Engineer: The target is a DNA/RNA-binding protein Alba-like domain-containing protein: MERNKEVRVGLSKPYTSYVGASKEILKETGNVELHGLGEATANAVRAGEMLCSLGYATLEKFETLSVSEPDRSGVSRTRAKVIIKLTKAAGFDKAYDDFKNSRTNKKE

The starting nanobody, numbered sequentially along its chain, is: QWQLVESGGGLVQAGGSLRLSCTASGRPFSTDLMGWYRQTAGNEREWVAFILTSGILIYADSVKGRFTISRDNAKNTVYLQMNSLKPEDTAVYYCARYVTHPESEDGDLYWGQGTPVTVSS

Backbone model:
Amino acid sequence: MERNKEVRVGLSKPYTSYVGASKEILKETGNVELHGLGEATANAVRAGEMLCSLGYATLEKFETLSVSEPDRSGVSRTRAKVIIKLTKAAGFDKAYDDFKNSRTNKKE
Amino acid sequence: QWQLVESGGGLVQAGGSLRLSCTASGRPFSTDLMGWYRQTAGNEREWVAFILTSGILIYADSVKGRFTISRDNAKNTVYLQMNSLKPEDTAVYYCARYVTHPESEDGDLYWGQGTPVTVSS
């Protein structure tokens, strides 16, 4: 039911695009989950770290998993997975408005 | 330039230990996300351990209890202590440094050249 707060982090987009998406989810819902598998784990961690360091979010829970899947030859292969649960920080509105105003002033 | 120099890899028997080091040049890395990855031939590079800017240490389940990440900010060096090594740990190990630019909501990722680790049975 509440899976629409989930952001599946991949490799095809820069990690900063997930920061932007997460900011909007945090503004609307107050919570966001970042999911990273394999090499995308780094992008998920980087996005979560940036959201916290910029004052948008606080870390609620950080989970790590190992996922085992057979490859084409039938050999099991272990892949890292992270799930990063973030909540809207007390300073979210100020940080959000400050960044938005900065961009608006330059364009205008 | 941001450069990362890994060392400490080599050949070791199963059950043995190795300590990997990664020394960063340039500014101090105390405010950076640091991590270790590994890659086997024909496979994707996989995450092993992170040390967050907050100091929180995070490990992949496959290495939890056997590997320890740490850092020495005075030496600009991050370590990976690998104990109870298994043949499955055979890989090229890469150090990664993520430099965050808070004012621009931007960041850069730097990789070392990698240090090979071979665990024989």
């Amino acid at each position: 039911m509440e899976r629409n707060k989930e952001v599946r982090v991949g490799l095809s987009k820069p990690y900063t695009s997930y920061v932007g998406a997460s900011k909007e989810i945090l503004k609307e819902t107050g919570n966001v989950e970042l999911h990273g598998l394999g090499e995308a784990t780094a992008n998920a961690v980087r996005a979560g770290e940036m959201l916290c360091s910029l004052g948008y979010a606080t870390l609620e829970k950080f989970e790590t998993l190992s996922v085992s899947e057979p490859d084409r030859s039938g050999v099991s292969r272990t892949r890292a997975k992270v799930i990063i649960k973030l909540t809207k920080a007390a300073g979210f509105d100020k940080a959000y408005d400050d960044f938005k105003n900065s961009r608006t002033n330059k364009k205008e | 330039q941001w450069q990362l120099v890994e060392s400490g890899g080599g050949l070791v028997q199963a059950g043995g230990s190795l300590r990997l080091s990664c020394t960063a040049s340039g500014r101090p890395f105390s405010t950076d996300l640091m991590g270790w990855y590994r890659q086997t031939a024909g496979n994707e590079r996989e995450w092993v351990a992170f040390i967050l800017t907050s100091g929180i240490l995070i490990y992949a389940d496959s290495v939890k209890g056997r590997f320890t990440i740490s850092r020495d900010n005075a030496k600009n060096t991050v370590y990976l202590q690998m104990n109870s090594l298994k043949p499955e740990d055979t890989a090229v190990y890469y150090c990664a440094r993520y430099v965050t630019h808070p004012e621009s909501e931007d960041g850069d990722l730097y990789w070392g050249q990698g240090t090979p680790v071979t665990v024989s049975s």

Analyst: All structures and binding outcomes here are computed predictions, with no experiment behind them.

Engineer: The first round changes the binder's isoleucine 58 to valine, in CDR2. How does it fare?

Analyst: It comes out ahead in the prediction and becomes the running best. Valine is one carbon smaller but still rests against target Phe62. Binder Trp47 now reaches that ring too, and new hydrogen bonds link binder Glu44 and Gly107 to target Glu39 and Arg46, respectively. The shorter side chain may let its neighbours settle closer.

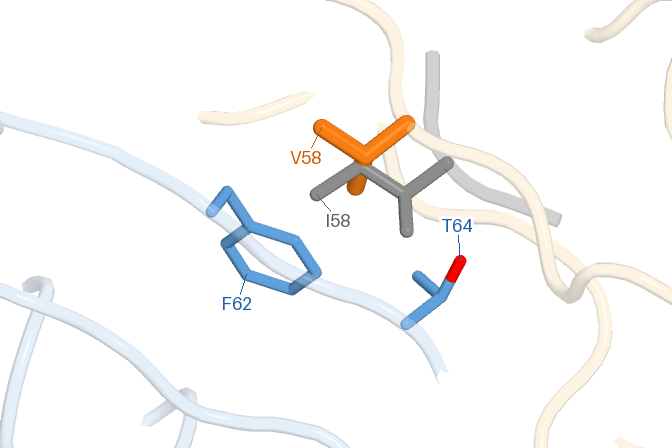
Isoleucine 58 to valine, with the old side chain gray, the new one orange, and target Phe62 and Thr64 blue. These views use one predicted model apiece and draw its polar contacts as dashes; the discussion ignores those that don't recur across predictions.

Engineer: Keeping Val58, what about leucine 33 to tyrosine in CDR1, with phenylalanine 50 to isoleucine in CDR2?

Analyst: The pair is predicted to diminish binding sharply. Both original residues lie against Val45 on a target helix, and Leu33 also meets target Glu49. The variant has no reliable placement. Reshaping this hydrophobic cover may spoil the fit, but neither mutation can be blamed alone.

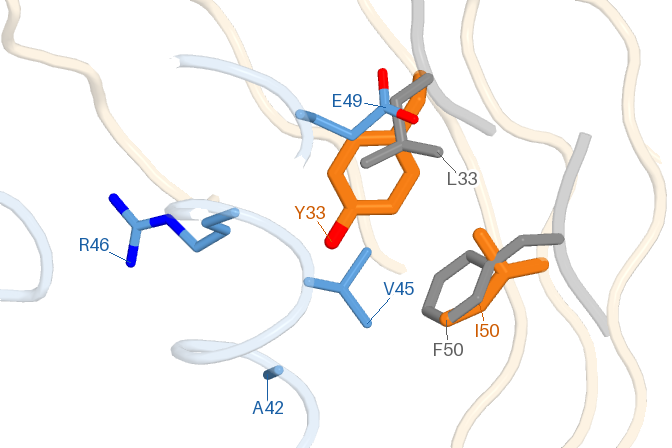
Leucine 33 to tyrosine and phenylalanine 50 to isoleucine, with target Ala42, Val45, Arg46 and Glu49.

Engineer: And threonine 100 to leucine, in CDR3?

Analyst: Predicted binding is about level, so threonine stays. Either residue contacts target Met50. Binder Tyr98 gains contact with target Tyr15 and Met50, while binder Pro102 leaves target Leu54 and Gly107 loses its hydrogen bond to target Arg46. These shifts may cancel out.

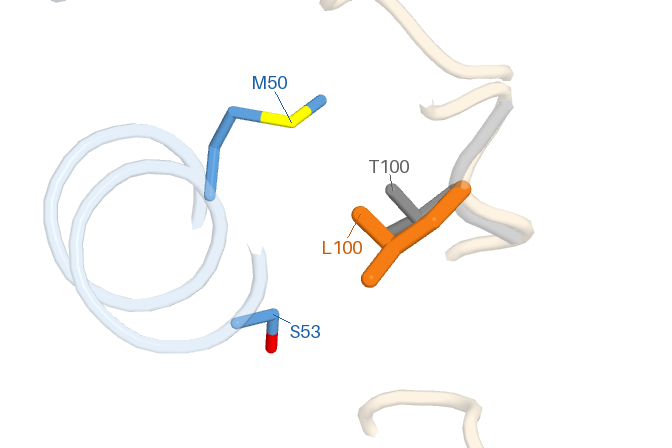
Threonine 100 to leucine, beside target Met50 and Ser53.

Engineer: What does tyrosine 98 to arginine do in the same loop?

Analyst: It falls far behind in the prediction, with no trustworthy bound arrangement. Tyr98 lies against target Arg46. Replacing its ring with a positive side chain probably removes that packing and brings like charges together.

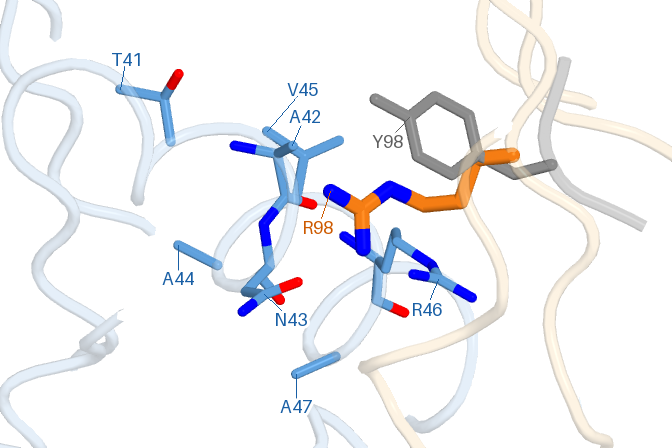
Tyrosine 98 to arginine, overlaid on the earlier pose, with target residues Thr41 through Ala47.

Engineer: Suppose we pair tyrosine 98 to histidine with glutamate 105 to glycine, also in CDR3.

Analyst: That is predicted to diminish binding. His98 keeps the contact with target Arg46 and adds Ala42. Glu105 has a salt bridge to target Lys23, a hydrogen bond to Tyr56, and packing against Leu54, Tyr56 and Phe99. Glycine trades these for a backbone hydrogen bond to target Thr16. Contacts shift elsewhere too, and either mutation could be responsible for the decline.

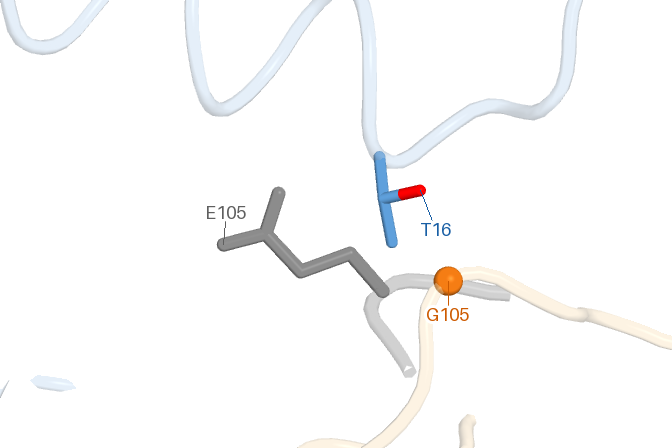
Glutamate 105 to glycine near target Thr16, with the old binder overlaid on the new pose.

Engineer: How about serine 54 to aspartate, in CDR2?

Analyst: The prediction is essentially a tie, and the running best stands. Serine has no consistent partner, and aspartate only grazes target Arg8, in a different binding pose. So slight an encounter between opposite charges seems to add little.

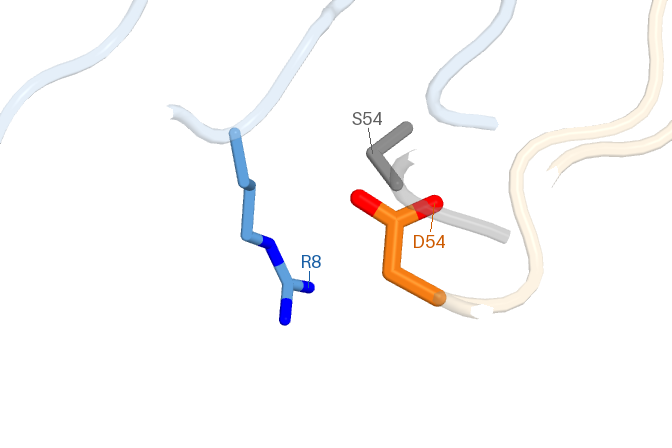
Serine 54 to aspartate near target Arg8, with the old binder overlaid on the new pose.

Engineer: Back in CDR3, what happens with aspartate 106 to glutamine?

Analyst: Predicted binding hardly moves, so aspartate remains. It skims target Tyr15, Thr16 and Met50, and glutamine skims the latter two. This position appears too peripheral for its charge to matter much.

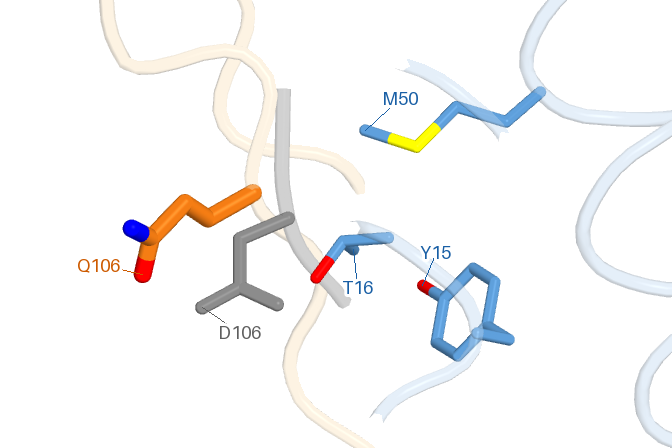
Aspartate 106 to glutamine, with target Tyr15, Thr16 and Met50.

Engineer: And leucine 52 to serine, in CDR2?

Analyst: It is predicted to diminish binding greatly. Leu52 presses against target Glu49, whose side chain offers a carbon stretch as well as a charged tip. Serine is probably too short and polar to cover it, though the variant cannot be placed with confidence.

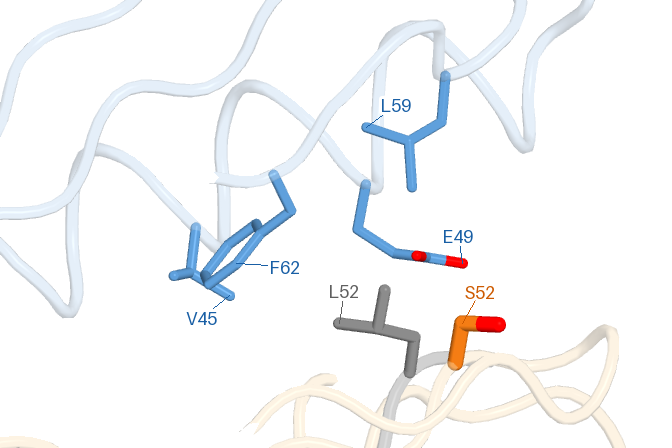
Leucine 52 to serine, with target Val45, Glu49, Leu59 and Phe62.

Engineer: What about leucine 33 to arginine?

Analyst: That comes out far behind in the prediction, without a dependable pose. Leu33 touches target Val45 and Glu49. Arginine could in principle pair with the glutamate, but a long, charged side chain probably fits poorly over the valine.

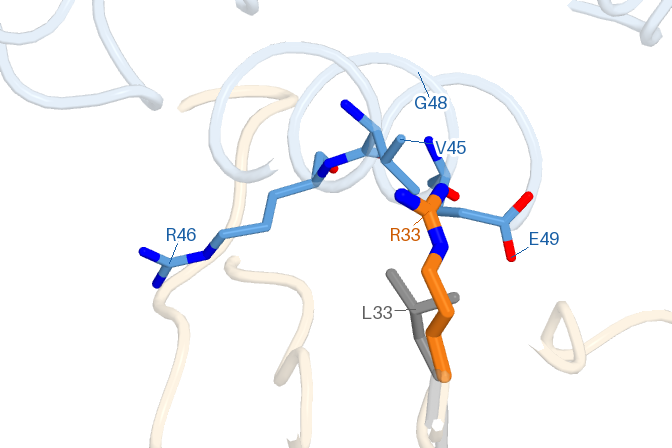
Leucine 33 to arginine, overlaid on the earlier pose, with target Val45, Arg46, Gly48 and Glu49.

Engineer: And leucine 33 to isoleucine?

Analyst: This too is predicted to diminish binding severely, and no convincing complex emerges. Isoleucine matches leucine in size and hydrophobicity but branches nearer the backbone. That suggests the fit against target Val45 and Glu49 depends on shape as well.

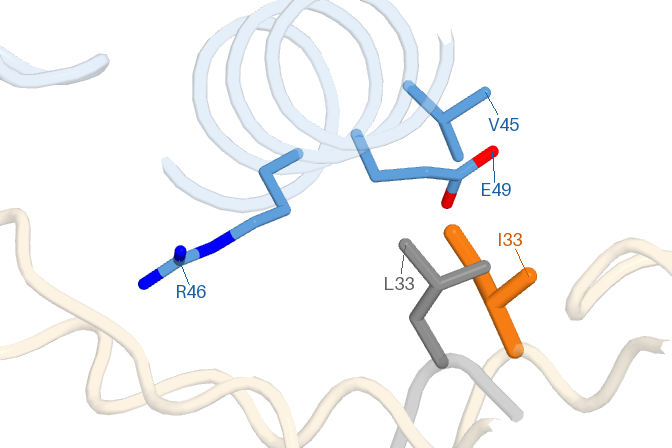
Leucine 33 to isoleucine, with target Val45, Arg46 and Glu49.

Engineer: The next round changes leucine 109 to glutamate, in CDR3. What follows?

Analyst: It is predicted to boost binding greatly and joins Val58 in the running best. Leucine only brushes target Arg46, whereas glutamate forms a salt bridge with it. Binder Leu33 also gains contact with that arginine, although Gly107 loses its backbone hydrogen bond there. Giving the positive charge a negative partner is the likely benefit.

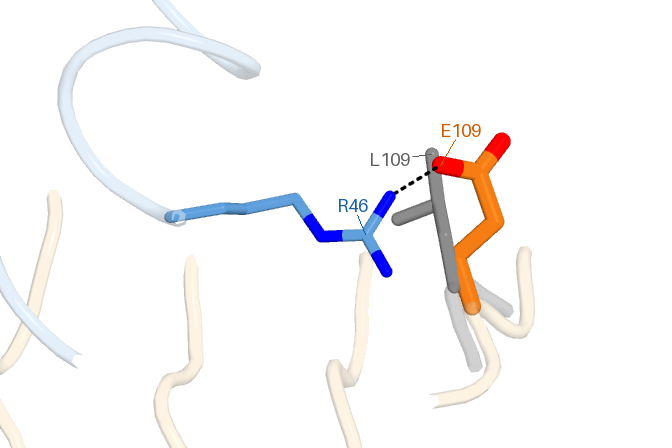
Leucine 109 to glutamate, beside target Arg46.

Engineer: From there, what about leucine 33 to tryptophan, with threonine 53 to arginine in CDR2?

Analyst: The pair comes out behind in the prediction. Trp33 still meets target Val45 and Glu49 but loses Arg46. Binder Arg53 keeps the backbone hydrogen bond to target Glu49 and touches target Ser53, but lacks threonine's side-chain bond to that glutamate. Either loss might outweigh a new hydrogen bond from binder Thr100 to target Ser53.

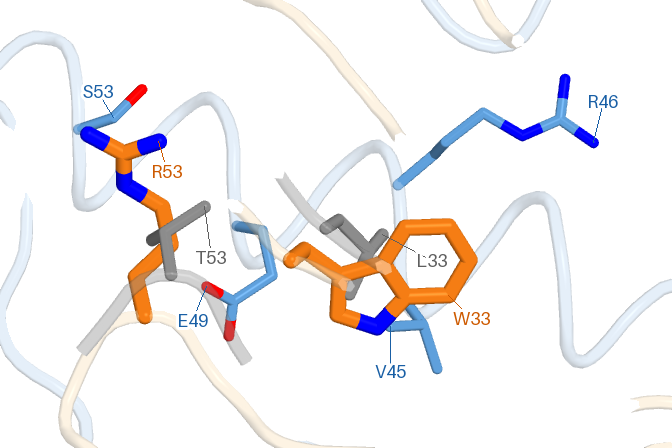
Leucine 33 to tryptophan and threonine 53 to arginine, with target Val45, Arg46, Glu49 and Ser53.

Engineer: How does threonine 53 to asparagine do alone?

Analyst: It finishes about even in the prediction, so threonine is kept. Asparagine preserves the backbone hydrogen bond to target Glu49 and replaces the side-chain bond with packing. With small adjustments in the framework contacts, threonine's hydroxyl appears dispensable.

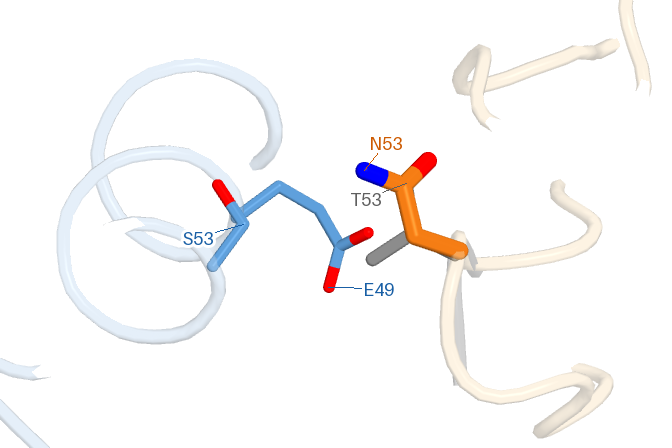
Threonine 53 to asparagine, with target Glu49 and Ser53.

Engineer: And next door, serine 54 to tyrosine?

Analyst: The mutation is predicted to diminish binding. Serine now grazes target Glu49, while tyrosine just reaches target Cys52, and binder Leu52 gains contact with target Phe62. These contacts don't explain the decline.

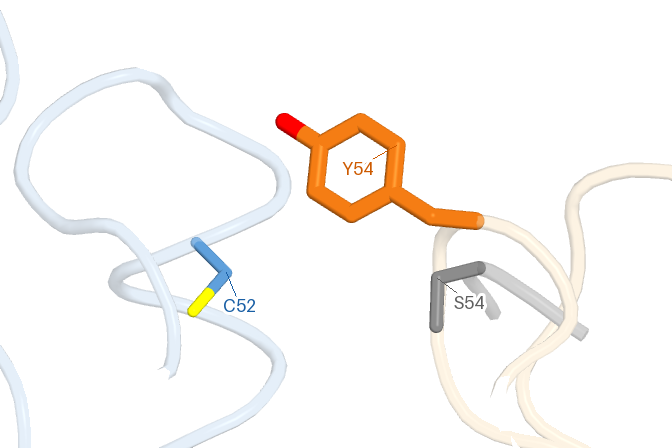
Serine 54 to tyrosine, near target Cys52.

Engineer: What comes of leucine 52 to lysine?

Analyst: It lands far behind in the prediction, with its placement uncertain. Leucine's partner, target Glu49, is negative, yet a positive replacement doesn't help. Together with the serine result, this suggests that position 52 needs hydrophobic bulk.

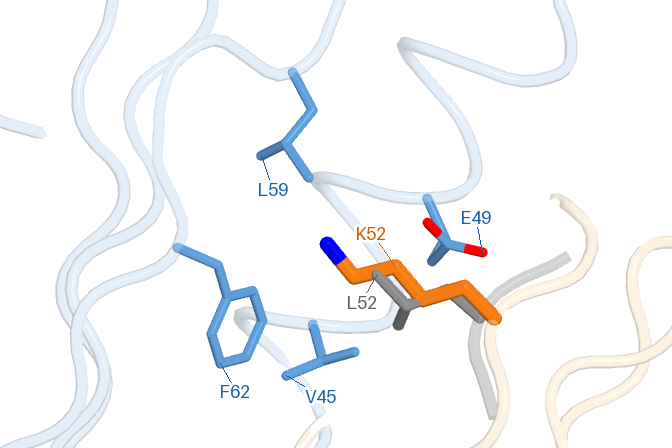
Leucine 52 to lysine, overlaid on the earlier pose, with target Val45, Glu49, Leu59 and Phe62.

Engineer: What about leucine 33 to lysine together with tyrosine 98 to isoleucine?

Analyst: Together they are predicted to diminish binding steeply, leaving no credible pose. Both original residues contact target Arg46, and Leu33 also covers target Val45 and Glu49. Adding positive charge there and removing the ring could each hurt, but this round cannot separate them.

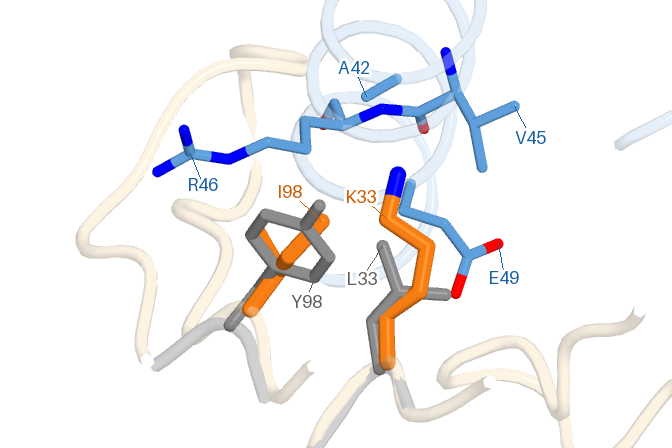
Leucine 33 to lysine and tyrosine 98 to isoleucine, overlaid on the earlier pose, with target Ala42, Val45, Arg46 and Glu49.

Engineer: And threonine 100 to leucine together with glutamate 105 to methionine?

Analyst: This combination is predicted to boost binding, and both mutations enter the running best. Where threonine only skims target Met50, leucine sits against it and Glu49. Met105 gives up glutamate's contacts, including the salt bridge to target Lys23, and settles on target Thr16 and Val19. Binder Tyr37 also gains hydrogen bonds to target Thr41 and the Ala42 backbone. Better hydrophobic packing on the helices may explain the gain. Leu100 alone makes little difference in an earlier design, but that doesn't isolate Met105 as the cause here.

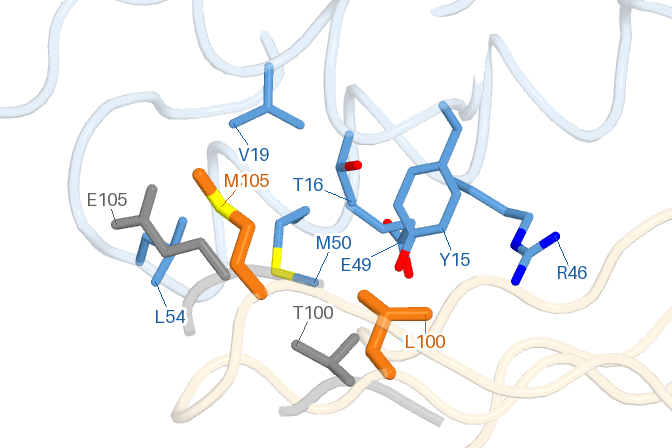
Glutamate 105 to methionine and threonine 100 to leucine, with target residues including Thr16, Val19, Glu49 and Met50.

Engineer: What does glycine 107 to tyrosine do, in CDR3?

Analyst: It comes out far behind in the prediction. Glycine scarcely meets target Tyr15 and Arg46, while tyrosine packs against both and hydrogen bonds to the arginine. However, binder Tyr37 loses its hydrogen bonds to target Thr41 and Ala42, and binder Phe50 leaves Ala42. The added bulk may gain local contacts at the expense of the wider fit.

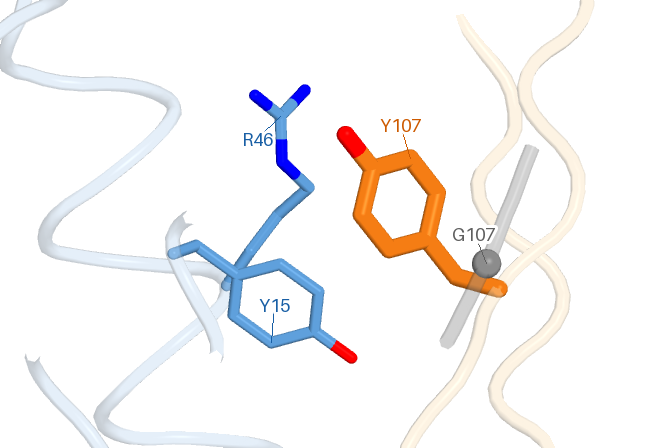
Glycine 107 to tyrosine, with target Tyr15 and Arg46.

Engineer: Which design ranks highest overall?

Analyst: The one carrying Val58, Leu100, Met105 and Glu109, which comes out far ahead of the start in the prediction and has a confidently modelled interface: QWQLVESGGGLVQAGGSLRLSCTASGRPFSTDLMGWYRQTAGNEREWVAFILTSGILVYADSVKGRFTISRDNAKNTVYLQMNSLKPEDTAVYYCARYVLHPESMDGDEYWGQGTPVTVSS

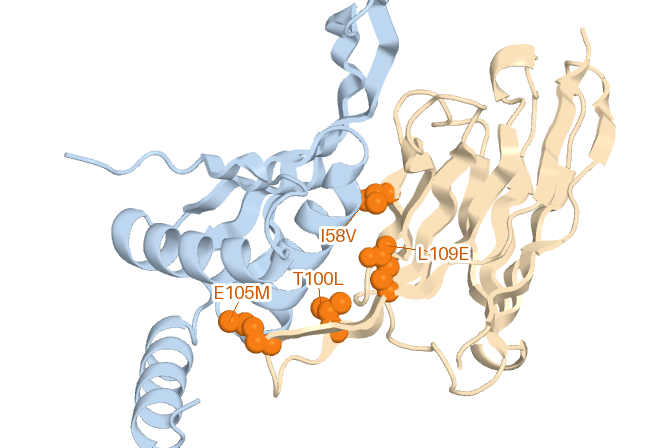
The whole final complex, with the target pale blue, the binder pale orange, and side chains that differ from the start as orange spheres.

Engineer: So what does this target want from a binder?

Analyst: The predictions favor a closely fitted cover over the target helix bearing Ala42, Val45, Arg46 and Glu49. That means leucines at binder positions 33 and 52, aromatic Tyr98, and Glu109 to pair with target Arg46. Binder Phe50 belongs to this cover too, though it is never changed alone.

Around that core, they favor a compact Val58 against target Phe62, and the hydrophobic pair of Leu100 on target Met50 and Met105 on target Thr16 and Val19. The binder's framework adds modelled support, untested by mutation, through Trp47 packing, Tyr37 hydrogen bonds and a salt bridge from Glu44 to target Arg79.

Binder positions 53, 54 and 106 tolerate modest polar substitutions. The predictions disfavor positive charges at 33, 52 and 98, altered branching at 33, a small polar residue at 52, and bulky tyrosine at 54 or 107, even where it adds contacts.